# A nanobody against a wheat rhodanese domain-containing protein

The starting design is a nanobody (VHH) that lies across a helix and neighbouring loops of a rhodanese domain-containing protein from wheat, Triticum aestivum.

Target sequence: MASAGKEEQVSATPTVDAGQARALLSSGGGGHAYLDVRLPVDFDKDHAAGAVNVPYYLAVTPQGKEKNPKFLEEVGARYGKEQHLVVACRTGVRSKLATADLVNAGYKNARSLQGGYVAFLQSAAADQQPAPQ

Starting nanobody: EVQLVESGGGVVQPGGSLRLSCAASGSISSMLMMAWYRQAPGKQRELVALILKSGGTNSADSVKGRFTISRVNAKDTVYLQMNSLRPEDTALYYCYMVSLRGRTYKTYWGQGTLVTVSS

Computed backbone of the complex, before any changes:
Amino acid sequence: MASAGKEEQVSATPTVDAGQARALLSSGGGGHAYLDVRLPVDFDKDHAAGAVNVPYYLAVTPQGKEKNPKFLEEVGARYGKEQHLVVACRTGVRSKLATADLVNAGYKNARSLQGGYVAFLQSAAADQQPAPQ
Amino acid sequence: EVQLVESGGGVVQPGGSLRLSCAASGSISSMLMMAWYRQAPGKQRELVALILKSGGTNSADSVKGRFTISRVNAKDTVYLQMNSLRPEDTALYYCYMVSLRGRTYKTYWGQGTLVTVSS
């Protein structure tokens, strides 16, 4: 029952597509930051250039998901409320939840990366020679 | 410069199986993502399946339960096991990889291998 309000809030959560995110993150000047909300074990294996990890869940198992109770505190230790954040997980589902929490906590410029880290890596194809039609 | 060469395509009847291979001319252990895309005549290229450096996989809904991506880093090769093939799976299948060199993302495409599913 309580999840219905959260789901509506999550669906209204601000988003950014992978191409826009790539352009914003590569413009320099440090105006946009990539906030990776995946598990640390996944982040440590590979991540977007310059990404900072603050996990939204501490564990994800078949029995359930253990939310990071310090998520907002850890983000606040790294960024002020005015920071432009591209919030990303693997495919975009977890990062919508994380972004909703951030917006509710006053992070006005947080946006969830549509399609997540996967879409971000797929968007790099635009930088290579076009494949035959 | 890494070159990708696909193989394993061919003609198969509906319900059949094929295994595609993508041999890289260099190490795949550092690639951030390895993937299979396909393009049917007159259609846009679409993702079929991917595997991240971390080992996580994702597949298009149309192939879930039928296609499995895997890799063997020691052989610098990525595979696509295709089971329960359907006529709509007919396409040119491309291997795709992404690496990060410093701050620059490098992408690699193969030439493609043709899969035809017909009765």

Numbering runs sequentially along each chain and follows no antibody scheme. The binder's CDR1 residues L32 and M33 rest on L121 in the target helix, while its CDR3 residues Y96, Y105 and T107 meet target A125, F120 and A124, respectively. CDR3 also reaches the target loop at A49, and CDR2 faces target K45, D46, R90 and V118. All the structures are computer models, and every effect on binding is predicted from them, not measured.

## CDR1, CDR2 and the far end of CDR3

The first mutant combines L32M in CDR1 with L52G in CDR2, and it ranks far worse than the start. The leucines originally lie against target L121 and V118, respectively, whereas the mutant cannot be placed reliably. Lost hydrophobic contact is a plausible cause, though neither substitution is tested alone.

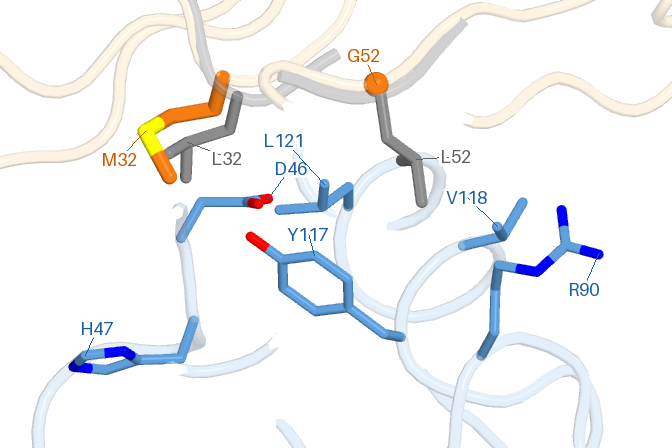
L32M and L52G laid onto the earlier pose near target V118 and L121, with old side chains gray, new ones orange and target residues blue. Throughout, dashed lines are the polar contacts of just the one model drawn; only those that persist from model to model count as bonds in the text.

With S54G in CDR2 and T104E in CDR3, predicted affinity increases, and this mutant becomes the incumbent, the best design so far and the base for further substitutions. Binder S54 leans on target K45, while G54 makes a backbone hydrogen bond to target D46. Glycine may let the loop bend to offer that bond. Binder position 104 has no steady contact before or after, but a contribution from it cannot be excluded.

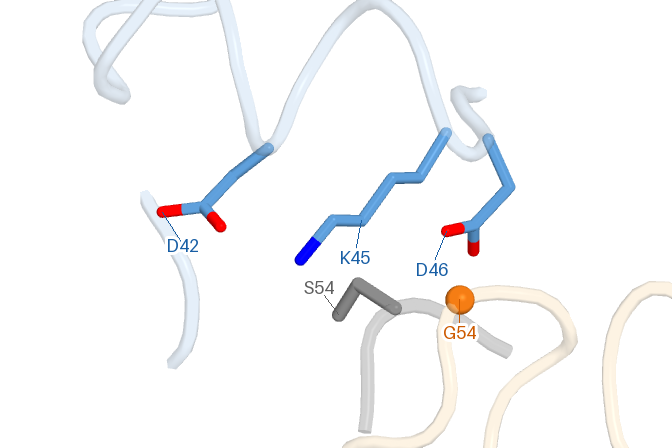
S54G beside target D42, K45 and D46.

Adding N58F in CDR2 and T107V in CDR3 brings a predicted gain, and both are carried forward. Binder N58 hydrogen-bonds to target R90, which F58 only grazes. Binder T107 touches target A124 and hydrogen-bonds to Q128, whereas V107 gives up the bond and nestles against A124, A125 and Q128. Valine is about threonine's size but wholly nonpolar, which probably suits the alanines, although the gain belongs to the pair.

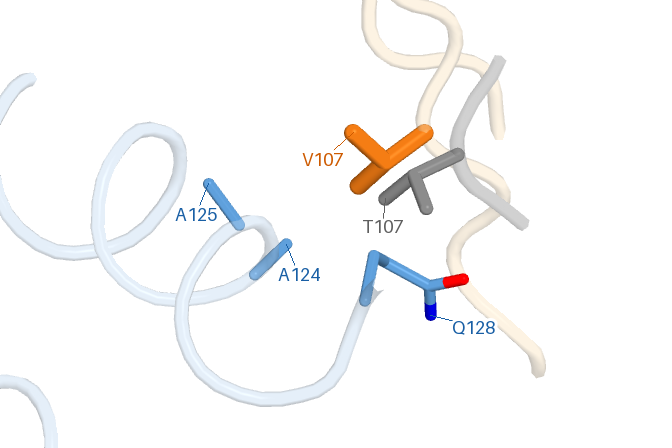
T107V beside target A124, A125 and Q128.

## Around target R90

G56Y, made alone in CDR2, ranks better and joins the incumbent. Where glycine scarcely reaches target R90, tyrosine lies against it. Aromatic rings pair well with arginine's long side chain and flat, charged tip, so this added contact probably explains the gain.

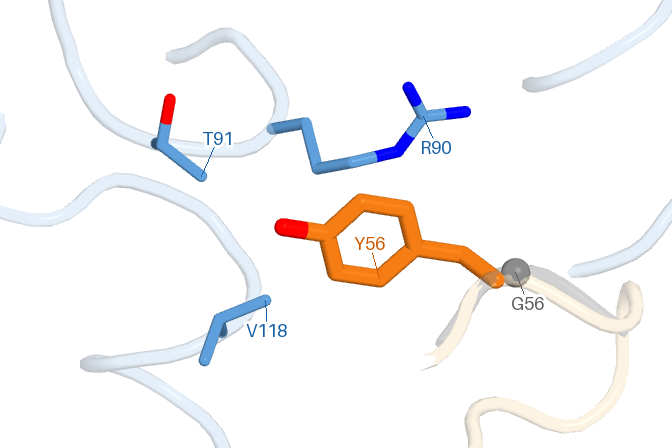
G56Y near target R90, T91 and V118.

Pairing the reversal Y56G with V98I in CDR3 gives a predicted loss. Binder position 56 again hardly meets target R90, while position 98 touches target L121 as either valine or isoleucine. Binder L50 gains contact with target Q122, but the framework's Y37 loses its hydrogen bond to that glutamine. The result fits a useful ring at 56, though the larger isoleucine may share the blame.

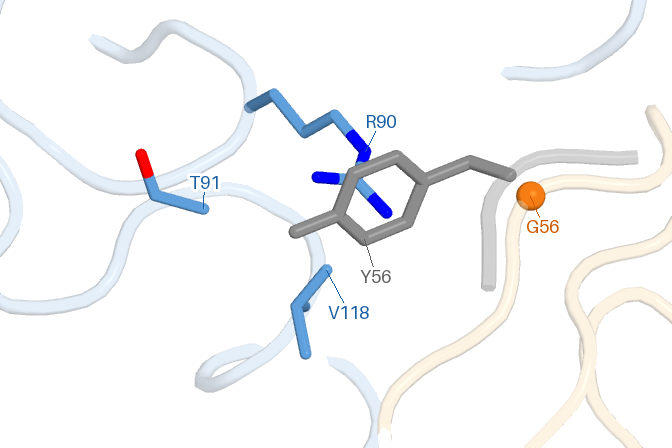
Y56G near target R90, T91 and V118.

## The target stretch from K45 to G50

R103W in CDR3 leaves the ranking about level, so the incumbent keeps its arginine. R103 only brushes target A49 and G50, and tryptophan settles against both. Covering more of this loop evidently earns little from this position.

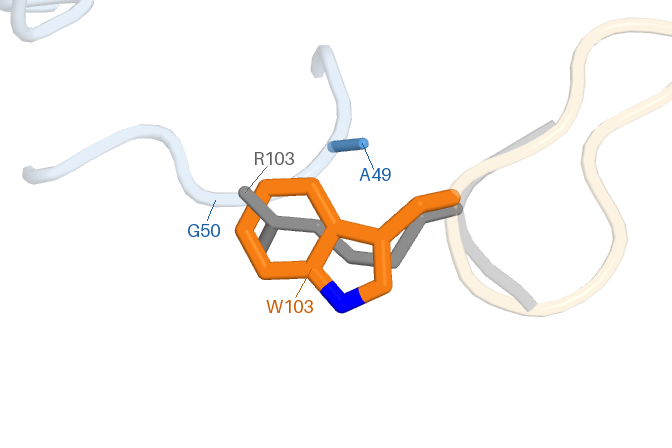
R103W next to target A49 and G50.

The CDR2 mutant carrying K53R and G54Y ranks far worse. Binder position 53 stays positive and stays against target D46. Binder Y54 contacts target K45 and D46, but the backbone hydrogen bond made by glycine is gone. A bulky residue may prevent the loop shape that bond needs, though an effect of K53R remains possible.

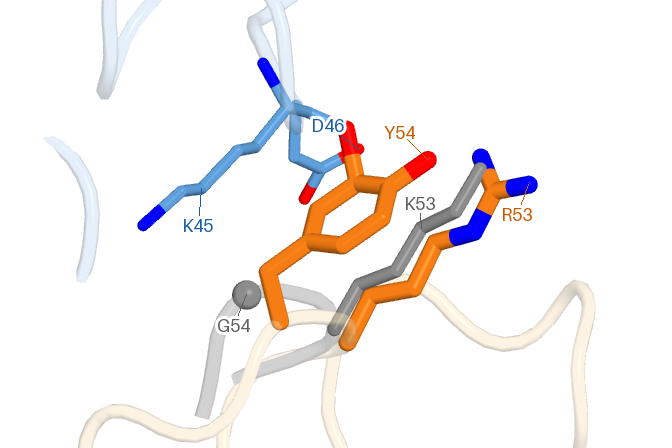
K53R and G54Y next to target K45 and D46.

When CDR3 takes R103Y and Y105I, predicted affinity decreases sharply. Binder position 103 remains peripheral, now skimming target S26 and A49. Binder Y105 lies against target A49 and F120, hydrogen-bonds to the A49 backbone, and bonds through its own backbone to target Q128. Isoleucine touches target R22, F120 and A124 but makes neither bond, which suggests that nonpolar contact cannot replace the tyrosine's link between loop and helix.

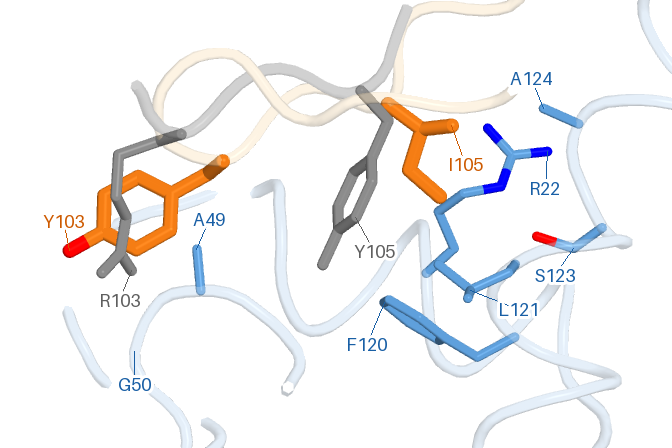
R103Y and Y105I among target R22, A49, G50, F120 and A124.

## The target helix and its flanks

Y56K in CDR2 together with Y96D in CDR3 produces a large predicted loss. Lysine still contacts target R90, although it puts like charges together. Binder Y96 rests on target A125 and hydrogen-bonds to the backbone of L121 and A125, while the short aspartate hardly reaches A125. The bonds from binder Y37 to target Q122 and binder G54 to target D46 also disappear, so the disturbance seems to spread across the interface.

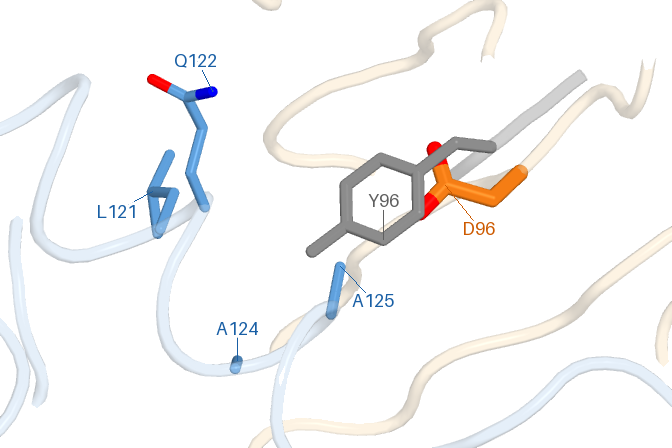
Y96D facing target L121, Q122, A124 and A125.

The mutant with G54S and V107D ranks far below the incumbent. Serine returns to target K45 and forfeits the backbone bond to D46. Aspartate forms a salt bridge with target R22 and a hydrogen bond to Q128, keeping valine's contact with A124 but not A125. Binder Y105 also trades its nonpolar contact with target A49 for R22. The new polar bonds apparently cannot repay the loss of glycine, the placing of a charge beside the alanines, or both.

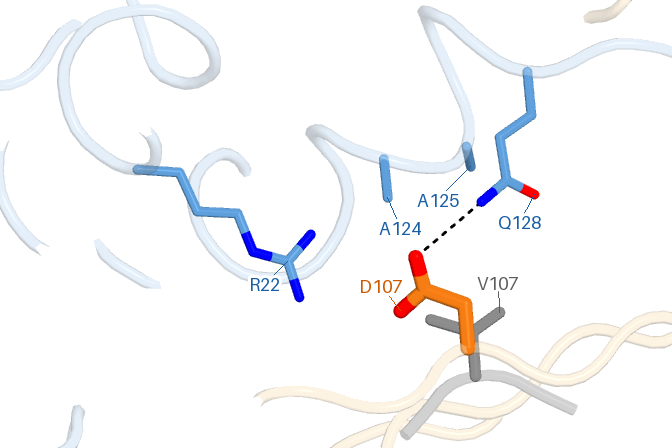
V107D facing target R22, A124, A125 and Q128.

Combining M33F in CDR1 with Y96L decreases predicted affinity greatly. Phenylalanine keeps methionine's contact with target L121 but not Q122, and binder Y37 loses its bond to Q122 as well. Leucine still touches target A125 but has no hydroxyl to offer the helix backbone. This points again to the bonds of binder Y96, although a rigid ring at 33 could also be costly.

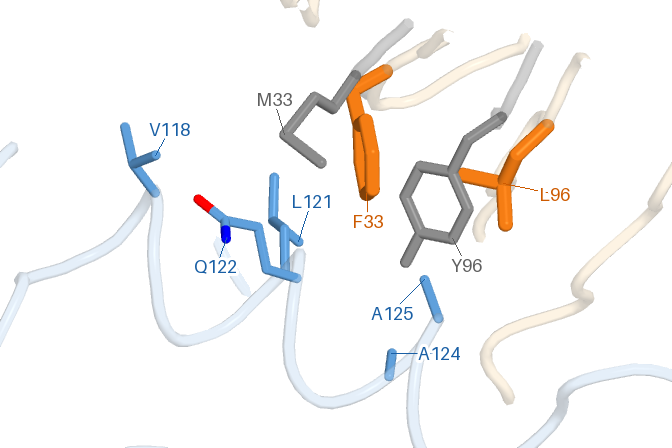
M33F and Y96L along target V118, L121, Q122, A124 and A125.

L52P in CDR2 with Y96R ranks far worse. In the incumbent, binder L52 sits against target Y117 and binder Y96 bonds to the helix backbone. The mutant has no dependable pose, so its contacts cannot explain the result. Proline may distort CDR2, and arginine may be a poor stand-in for the tyrosine.

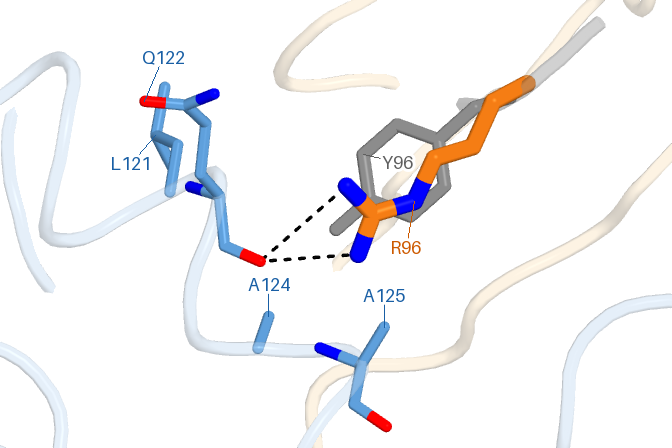
Y96R near target L121, Q122, A124 and A125.

## Where the target loops meet the helix

For G54E and Y56W in CDR2, the outcome is a predicted loss. Glutamate replaces glycine's bond to target D46 with salt bridges to target R38 and R90, and it touches K45 and the like-charged D42. Tryptophan extends the ring's contact from target R90 to T91 and V118, and binder L52 now meets R90 too. Repulsion from D42 or the missing backbone bond may outweigh these additions, but the tryptophan's own effect is unresolved.

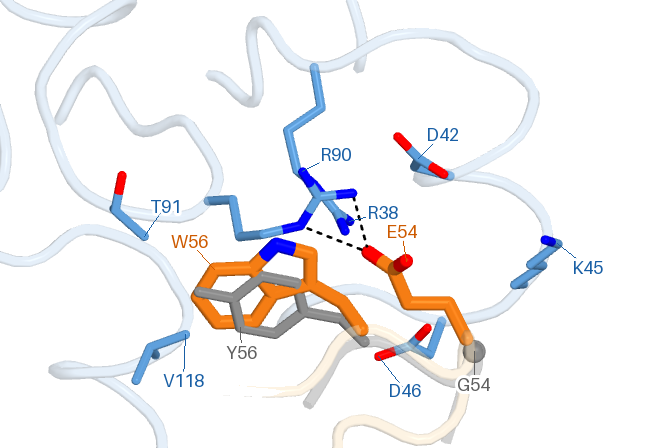
G54E and Y56W among target R38, D42, K45, D46, R90, T91 and V118.

L52Y in CDR2 and L100D in CDR3 bring a steep decrease in predicted affinity. The incumbent's leucines contact target Y117 and A49, respectively, and the mutant's placement is too uncertain to read. Crowding by the tyrosine or a charge against the alanine could be responsible.

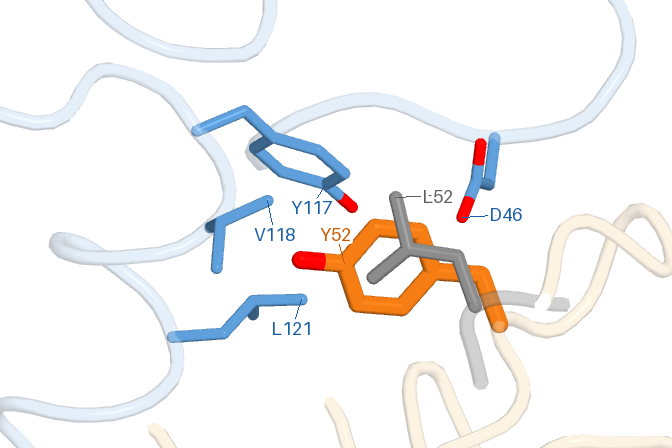
L52Y near target D46, Y117, V118 and L121.

Y105R, made alone in CDR3, ranks far worse. The tyrosine spans target A49 and F120 and bonds to A49 and Q128, while the arginine mutant yields no trustworthy pose. Here the loss can be assigned to position 105. Together with the isoleucine mutant, it suggests that the site prefers a ring carrying a hydroxyl.

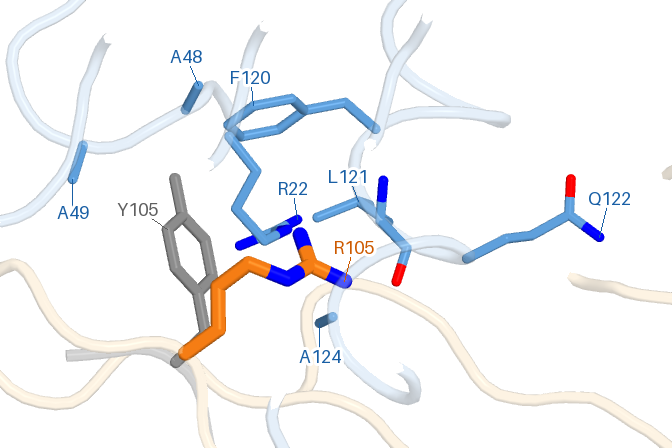
Y105R laid onto the earlier pose near target R22, A49, F120 and A124.

## What this target wants from a binder

The best design carries S54G, G56Y, N58F, T104E and T107V. It ranks far better than the start, and its interface is predicted with confidence.

Final nanobody: EVQLVESGGGVVQPGGSLRLSCAASGSISSMLMMAWYRQAPGKQRELVALILKGGYTFSADSVKGRFTISRVNAKDTVYLQMNSLRPEDTALYYCYMVSLRGREYKVYWGQGTLVTVSS

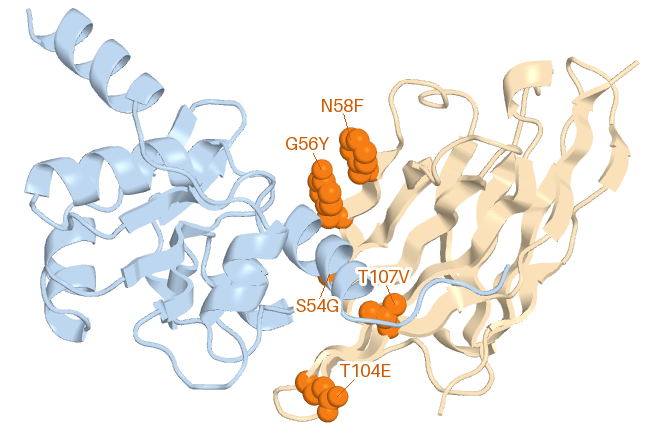
The whole final complex, with the target pale blue, the binder pale orange and side chains that differ from the start as orange spheres.

The predictions favor a largely nonpolar cover over the target helix. Binder L32, M33 and V98 gather on target L121, binder L52 meets Y117, and binder V107 and framework W109 cover the area around A125. Binder tyrosines add hydrogen bonds: Y37 to target Q122, Y96 to the helix backbone, and Y105 to the backbone of target A49, which binder L100 also touches. In CDR2, the preference is for glycine at 54, bonding to target D46, and tyrosine at 56 against target R90. Single substitutions support the tyrosines at 56 and 105, while the other preferences rest on paired substitutions or modelled contacts alone.

The same predictions argue against replacing binder L52, Y96 or Y105, adding a side chain at 54, or putting an acidic residue against the target's alanines at binder positions 100 or 107. Extra contact from position 103 brings no clear benefit, and new salt bridges do not rescue mutants that give up the backbone bond at 54. What they favor is compact nonpolar side chains on the helix, tyrosines that bond to the target backbone, and a glycine in CDR2 beside the target's charged patch.